# Side-chain replacements in a nanobody against thioredoxin domain-containing protein 17

The target was thioredoxin domain-containing protein 17 from Atta.

Target sequence: MVPSIERRYVQGYEKFLEITNLGSPEQPNYVLFTGTKLPDTGKSWCSDCVEAEPFIETGFADAPQGTILLTVEVGNRAFWKDPNCPFRTNRCTRLKVLPTLVKWRTEKRLEGDQLLNSDLIEMLLSDVDAD

Starting nanobody, numbered sequentially along the chain like the target: QVQLVESGGGLVQPGGSLRLSCAASGFTLSDYLMSWVRQAPGEGFEWVSSITDTGYVVDGDSAKGRFTTSRDDAKNTLYLQMSNLQPEDTGVYYCTTQGPAYYPKGLDSWGQGTQVTVSS

Here is the predicted structure of the unmutated complex.
Amino acid sequence: MVPSIERRYVQGYEKFLEITNLGSPEQPNYVLFTGTKLPDTGKSWCSDCVEAEPFIETGFADAPQGTILLTVEVGNRAFWKDPNCPFRTNRCTRLKVLPTLVKWRTEKRLEGDQLLNSDLIEMLLSDVDAD
Amino acid sequence: QVQLVESGGGLVQPGGSLRLSCAASGFTLSDYLMSWVRQAPGEGFEWVSSITDTGYVVDGDSAKGRFTTSRDDAKNTLYLQMSNLQPEDTGVYYCTTQGPAYYPKGLDSWGQGTQVTVSS
């Protein structure tokens, strides 16, 4: 029997807020912010995000059963590049770079090139309540 | 002590309007993400809208084109102006706050709610 995590996917800041609001019955354990997939290719416009995908998949393959990973596609490239992008400006997210993986409701996150490092991903996933 | 108090609910006819208020105390409302959520009888919670610490407003599907979220920083109060109300909008409306994603959840708070009833 293969351990499984629960994967949720949303697009845009509106859906991100909807799924993470306090009334929502299940909050994610981790949130991955990534560039939106292009309709014609099925791949993100964010090449760093695409490059990080296999490392993230491998890291979560061994995550405890019942772990919830929420993947948030932040929007198209123009939206992301706007300095007023709400993912960048809001203190709830304060994103600087894509991809970003956050241990939800904590100060812990991995950004950009850190997500190409399997050891850092393993540390983030194992560092529950170890603050 | 953090406290959120909603008011302004009531009985209206379809097509009517209401303005809900949420008075915050014990914290500065504009420092946090503030949200309106609602619950119809026998249903789960439905997110209505949010306003971020920077003033960015995001409406859920039920609110678009009909509801306007705003805040008055001087009064430390959140507002939901509702128009063109329909029976499906009936429910208890709550304002909520939560801390930033990376802070402890010690500021997660709910108001007591205010009843909105839309009936023909």

Every structure and binding outcome described here was computed, and none was measured in an experiment.

## Design 1: p.Asp108Pro

We began with p.Asp108Pro in CDR3, which was predicted to destabilize the complex severely. The binder's aspartate had rested against target Leu22 and formed a salt bridge with target Arg105. With proline there, no reliable binding arrangement emerged. Losing the charge and constraining the backbone may both have mattered. The starting sequence remained our working design, the best so far.

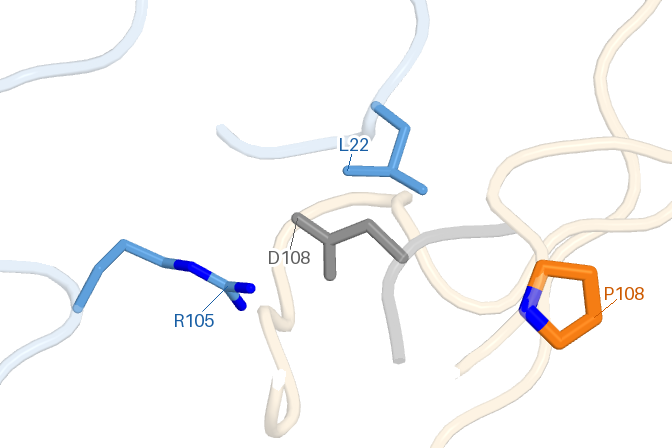
The p.Asp108Pro variant is laid onto the earlier design's pose by target Leu22 and Arg105, with the old side chain gray, the new one orange and target residues blue. Dashes in these pictures mark polar contacts in a single prediction; only those that persist from model to model count as bonds in the text.

## Design 2: p.Tyr32Phe

With p.Tyr32Phe in CDR1, computed binding was essentially unchanged. Neither ring made lasting contact with the target, so the hydroxyl probably had little to do at the interface. The neighboring binder residue, Leu33, lost contact with target Cys92 at no evident cost. Tyrosine stayed.

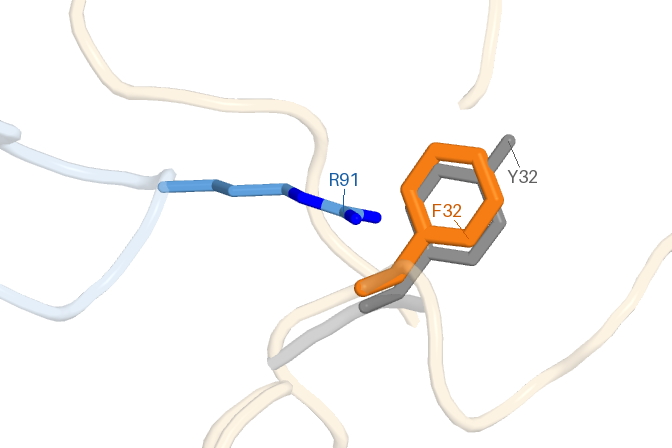
The p.Tyr32Phe replacement is shown with target Arg91.

## Design 3: p.Asp31Pro

One position earlier, p.Asp31Pro was predicted to weaken binding greatly. The backbone of binder Asp31 had made a hydrogen bond to target Arg91, whereas proline only leaned against that arginine. A new contact between binder Ala101 and target Cys92 did not compensate. Proline may have distorted CDR1, and it also removed an acid near a positive charge. We kept the aspartate.

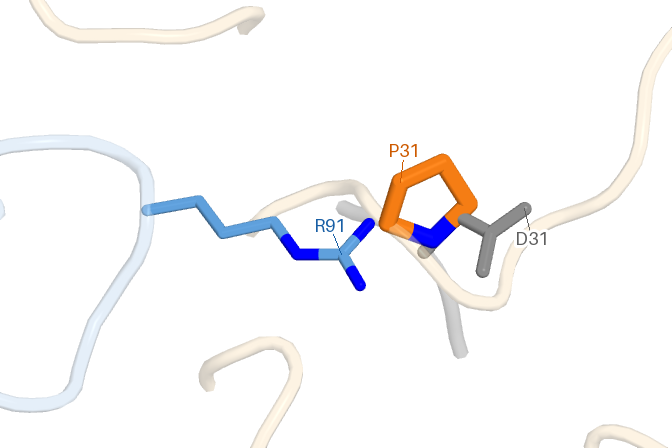
Target Arg91 appears alongside p.Asp31Pro.

## Design 4: p.Thr52Gln

In CDR2, p.Thr52Gln was predicted to improve binding. Threonine had touched target Tyr13 and Asn90 and hydrogen-bonded to the latter. Glutamine still touched both, but its hydrogen bonds went to target Tyr13 and Thr89.

Why might that help? Glutamine carries a donor and an acceptor on a longer, flexible arm, which plausibly let it link these two helical parts of the target. The gain came even though binder Leu33 lost contact with target Cys92, and binder Thr54 with target Thr89. This became the working design.

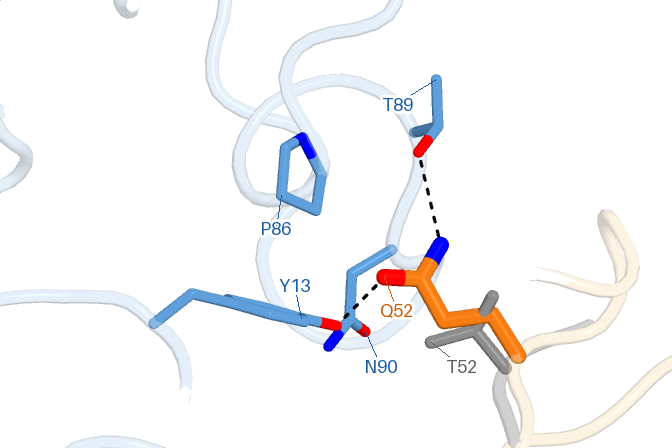
The p.Thr52Gln replacement is shown among target Tyr13, Pro86, Thr89 and Asn90.

## Design 5: p.Val58Leu

Computed binding went down sharply with p.Val58Leu, also in CDR2. Both side chains lay against Tyr13, Glu14 and Leu17 on a target helix. Elsewhere, binder Gln52 gained a hydrogen bond to the backbone of target Pro86, while binder Ala101 left target Thr106. These shifts do not readily explain so large a loss, though the longer leucine may have fitted the helix poorly. Valine was retained.

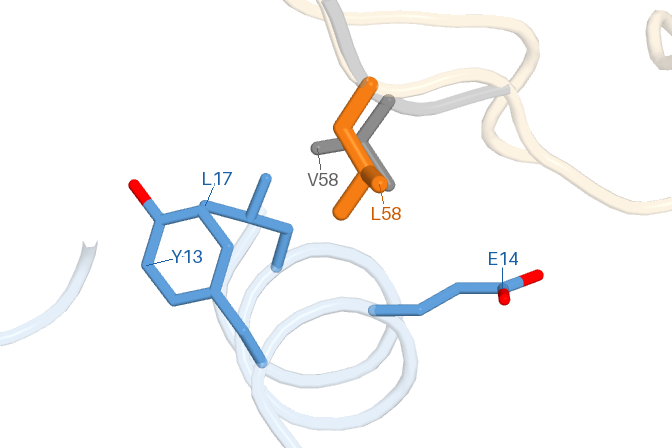
Target Tyr13, Glu14 and Leu17 are drawn around p.Val58Leu.

## Design 6: p.Asp108Phe

Back in CDR3, the design carrying p.Asp108Phe was predicted to bind far more weakly. Phenylalanine preserved the contact with target Leu22 but could not form the salt bridge to target Arg105. Binder Thr96 also came against that leucine, and binder Gln98 moved off it. Proline and phenylalanine had now both removed the acid at heavy cost, suggesting that the charge pair mattered. Asp108 stayed.

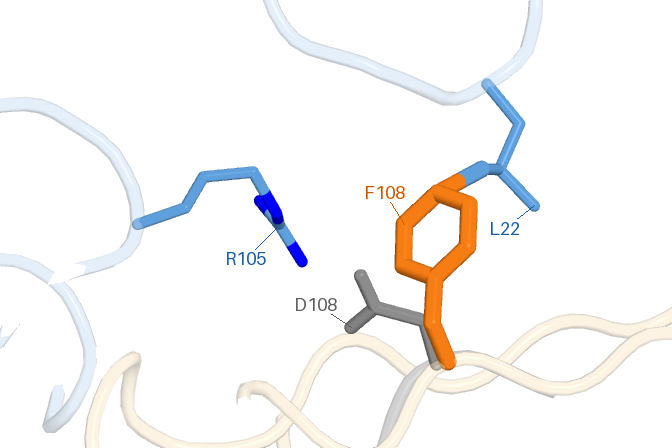
The p.Asp108Phe replacement is shown beside target Leu22 and Arg105.

## Design 7: p.Thr96Phe

At the base of CDR3, p.Thr96Phe was predicted to impair binding substantially. Threonine had only grazed target Leu22, while the ring pressed against both Asn21 and Leu22. Meanwhile, binder Ala101 lost its contact with target Thr106. So more local contact did not mean a better fit, perhaps because the added bulk displaced the rest of CDR3. We did not keep it.

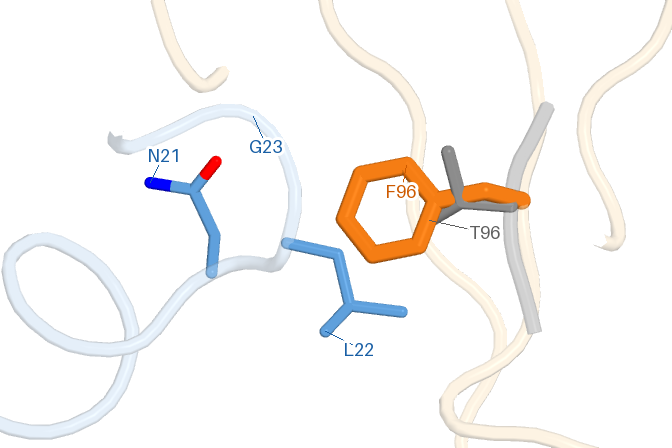
Target Asn21, Leu22 and Gly23 are shown with p.Thr96Phe.

## Design 8: p.Gln52Ile

The replacement p.Gln52Ile in CDR2 was predicted to weaken binding. Isoleucine still lay against target Tyr13 and Asn90, but its hydrocarbon side chain could not reproduce the hydrogen bonds to Tyr13 and Thr89. Binder Ala101 again parted from target Thr106. This supported the idea that glutamine's polar tip was useful, and Gln52 remained.

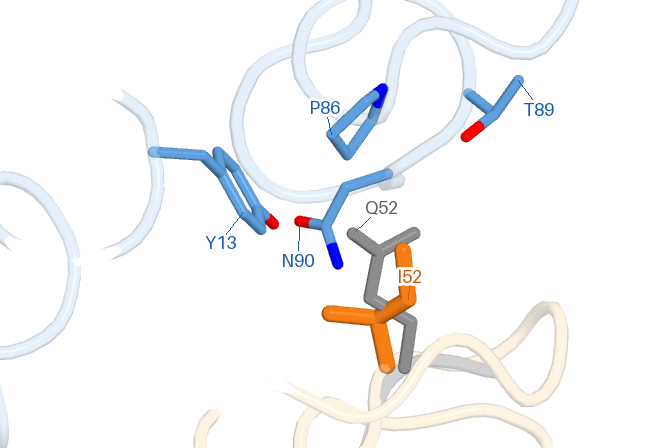
The p.Gln52Ile replacement is drawn with target Tyr13, Pro86, Thr89 and Asn90.

## Design 9: p.Gln98Glu

Next came p.Gln98Glu in CDR3, which left computed binding about where it was. Glutamate, nearly the same shape as glutamine, kept the contact with target Leu22 and added a salt bridge to target Arg105. Binder Ala101 also reached target Glu107. Why no benefit? Binder Asp108 already paired with that arginine, and the cost of stripping water from another acid may have offset its attraction. The working design kept glutamine.

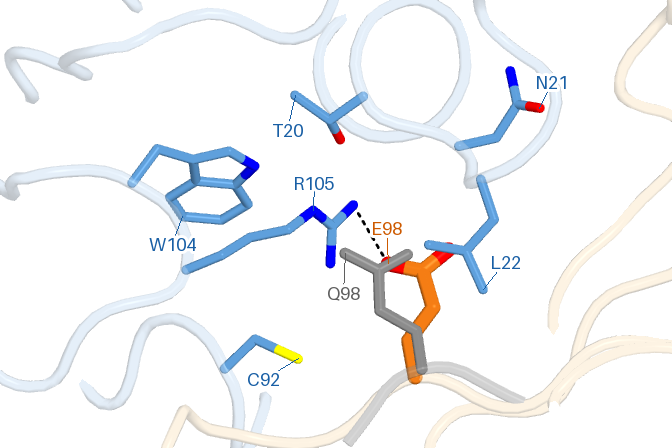
Target Thr20, Asn21, Leu22, Cys92, Trp104 and Arg105 surround p.Gln98Glu.

## Design 10: p.Pro100Gly

Further along CDR3, p.Pro100Gly was predicted to destabilize the complex. Proline had rested on target Arg91, whereas glycine merely brushed Cys92, Trp104 and Arg105. Next door, binder Ala101 gained a hydrogen bond between its backbone and that of target Cys92 but lost contact with Thr106. Proline probably supplied both a contact surface and stiffness in the loop, so it stayed.

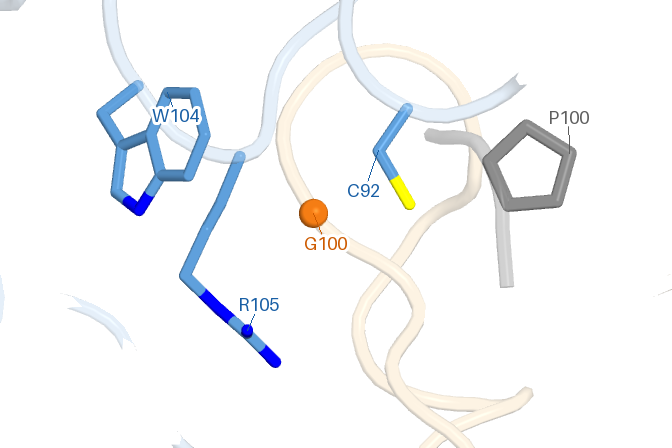
For p.Pro100Gly, the old binder is laid onto the new pose near target Cys92, Trp104 and Arg105.

## Design 11: p.Gly99Glu

With p.Gly99Glu, also in CDR3, computed binding went down. The glycine backbone had hydrogen-bonded to target Arg105. Glutamate instead lay against target Arg91 and formed a salt bridge with it.

The effects spread. Binder Asp61 paired with target Lys15, and binder Tyr102 engaged target Arg105 and the backbone of Thr106. But binder Asp53 and Pro100 no longer rested against target Arg91, nor Gln52 against Asn90. The new acid seemed to compete for an arginine that already had partners. We kept glycine.

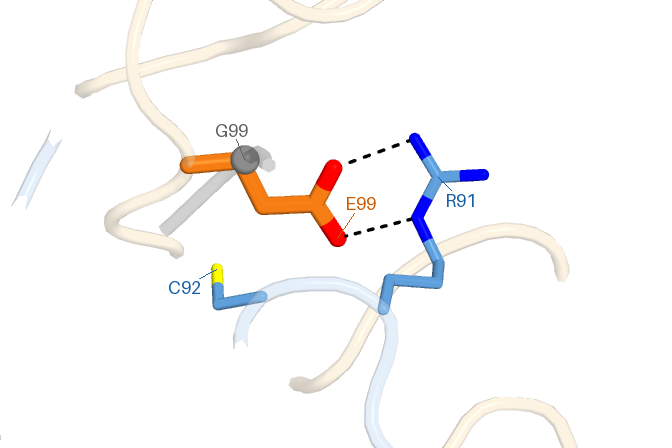
The p.Gly99Glu replacement is shown next to target Arg91 and Cys92.

## Design 12: p.Asp53Val

In CDR2, p.Asp53Val was predicted to impair binding severely. In the working design, this aspartate lay against target Arg91 and formed a salt bridge with it. The valine variant gave no dependable model of the complex, so its contacts could not be read. A likely explanation was that a nonpolar side chain could not satisfy the arginine's charge. Asp53 was retained.

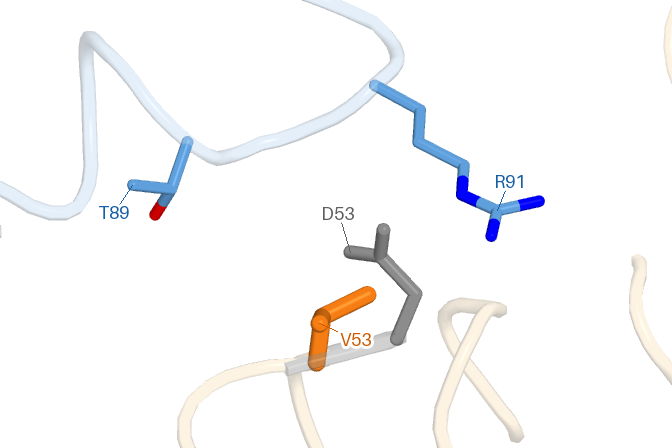
Target Thr89 and Arg91 are drawn with p.Asp53Val.

## Design 13: p.Leu33Tyr

The design with p.Leu33Tyr in CDR1 was predicted to bind much more weakly. Tyrosine touched target Leu17 just as leucine had, and binder Ala101 lost contact with target Thr106. That alone hardly explained the size of the drop. The larger, polar-tipped ring may have suited the space poorly, and we kept leucine.

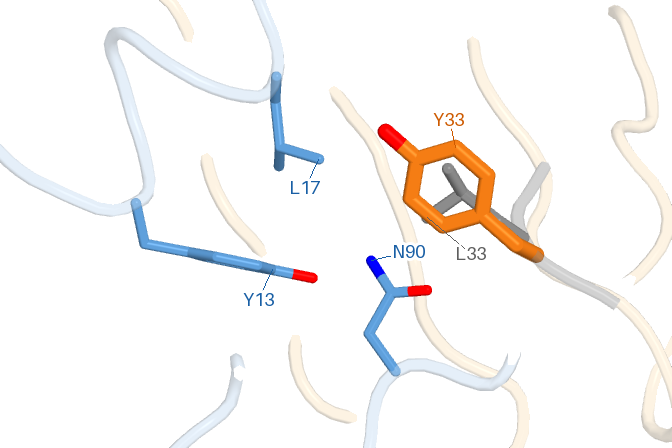
The p.Leu33Tyr replacement appears with target Tyr13, Leu17 and Asn90.

## Design 14: p.Ser109Phe

Near the end of CDR3, p.Ser109Phe was predicted to strengthen binding. Yet phenylalanine, like serine, made only glancing contact with target Leu22.

The differences lay elsewhere. Binder Gln52 gained hydrogen bonds to the backbones of target Pro86 and Asn90 and settled against Thr89. It no longer lay against target Tyr13, although it kept that hydrogen bond. Binder Asp31 lost its backbone bond to target Arg91. The benefit may have been indirect, through the shape of CDR3 or the seating of the nanobody, but the contacts did not establish how. The working design now carried p.Thr52Gln+p.Ser109Phe.

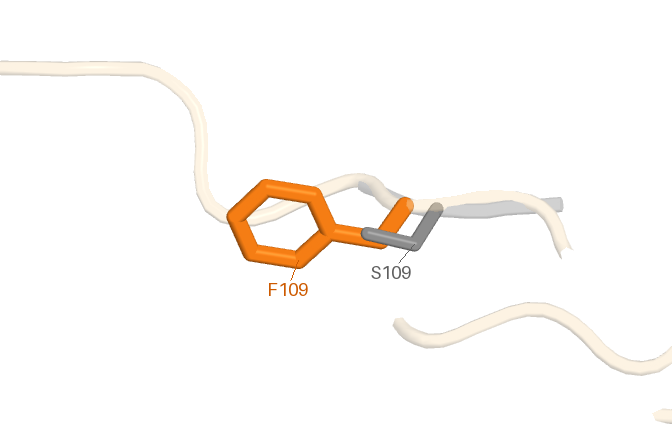
The p.Ser109Phe replacement is shown with no target residue close enough to be drawn.

## Design 15: p.Gln52Trp

Returning to CDR2, we saw computed binding fall steeply with p.Gln52Trp. Glutamine had been hydrogen-bonded to target Tyr13 and Thr89 and to the backbones of Pro86 and Asn90. With tryptophan, no trustworthy bound arrangement was found. Its rigid rings were probably too bulky and could not reproduce that network. Glutamine stayed.

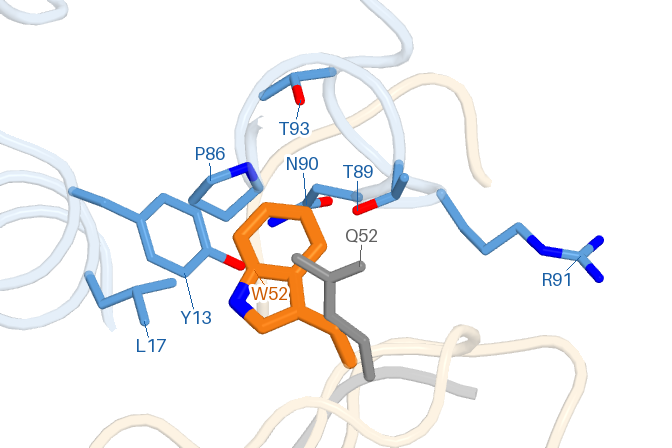
The p.Gln52Trp variant is laid onto the earlier design's pose among target residues including Tyr13, Pro86, Thr89 and Asn90.

## Design 16: p.Leu33Ile

In CDR1, p.Leu33Ile was predicted to destabilize the complex markedly. Leucine now touched target Cys92, and isoleucine touched both Cys92 and Asn90. Binder Gln98 gained hydrogen bonds to target Thr20 and the backbone of Leu17. However, binder Gln52 shifted back against target Tyr13, giving up its backbone bonds to Pro86 and Asn90 and its close fit with Thr89. Together with the tyrosine result, this suggested that position 33 depended on leucine's particular shape. Leu33 remained.

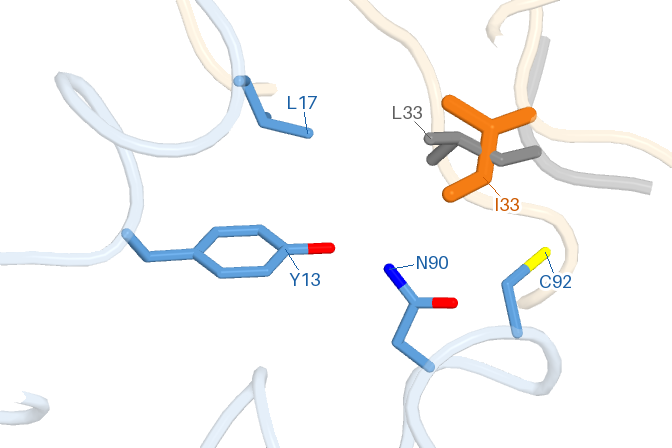
Target Tyr13, Leu17, Asn90 and Cys92 are shown around p.Leu33Ile.

## Design 17: p.Gln98Phe

The CDR3 replacement p.Gln98Phe was predicted to weaken binding greatly. Glutamine had rested on target Leu22, but the ring lay against Thr20 and Cys92 instead. Binder Asp31 regained its backbone bond to target Arg91, Pro100 met target Arg105, and Ala101 met target Cys92. Binder Gln52, though, loosened from target Thr89 and lost its bond to the Asn90 backbone. Since the similarly shaped glutamate had been tolerated, the ring's bulk was a plausible cause. We kept glutamine.

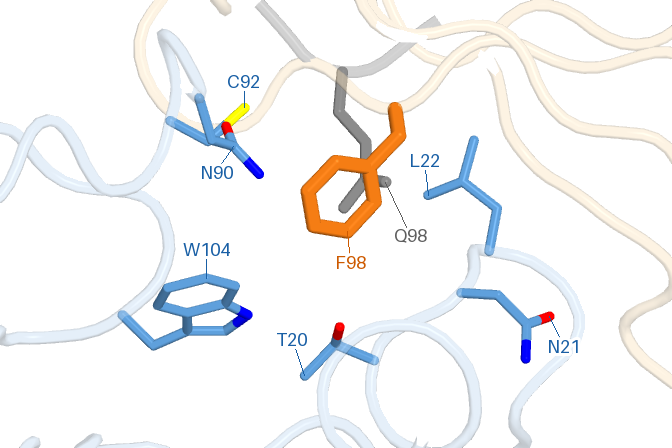
The p.Gln98Phe replacement is drawn with target Thr20, Asn21, Leu22, Asn90, Cys92 and Trp104.

## What this target wants from a binder

The best design overall was design 14, carrying p.Thr52Gln+p.Ser109Phe. It was predicted to bind more tightly than the starting nanobody, and its interface was modelled with confidence.

Final sequence: QVQLVESGGGLVQPGGSLRLSCAASGFTLSDYLMSWVRQAPGEGFEWVSSIQDTGYVVDGDSAKGRFTTSRDDAKNTLYLQMSNLQPEDTGVYYCTTQGPAYYPKGLDFWGQGTQVTVSS

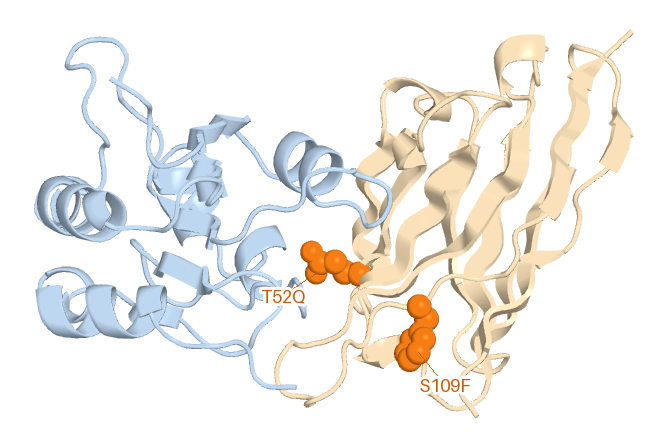
The whole final complex is shown with the target pale blue, the binder pale orange and the side chains changed by p.Thr52Gln+p.Ser109Phe as orange spheres.

The predictions favored acids at binder positions 53 and 108, paired with target Arg91 and Arg105. At position 52 they favored glutamine, whose flexible, polar side chain reached target Tyr13, Pro86, Thr89 and Asn90. Phenylalanine was preferred to serine at 109, for reasons that remained unclear.

Elsewhere, shape appeared to count. The models preferred leucine at binder position 33 by target Cys92, valine at 58 against the Tyr13 helix, and glutamine or glutamate at 98 by target Leu22. They also favored keeping binder Asp31, Thr96, Gly99 and Pro100.

Other binder residues supported the modelled interface but were never varied. Trp47 covered target Glu14, Leu17, Glu18 and Asn21, and Tyr56 met target Tyr13 and Pro86. Phe45 and Trp110 lay against the target loop at Gly23, and Ala101 touched target Thr106. Binder Lys64 paired with target Glu14, while binder Asp61 sat close to that same negative charge.

The predictions argued against aromatic bulk at binder positions 33, 52, 96, 98 and 108, and against proline at 31 or 108. They gave no reward for extra acids facing arginines that already had partners, and they warned against assuming that a swap between similar hydrophobic side chains would be harmless.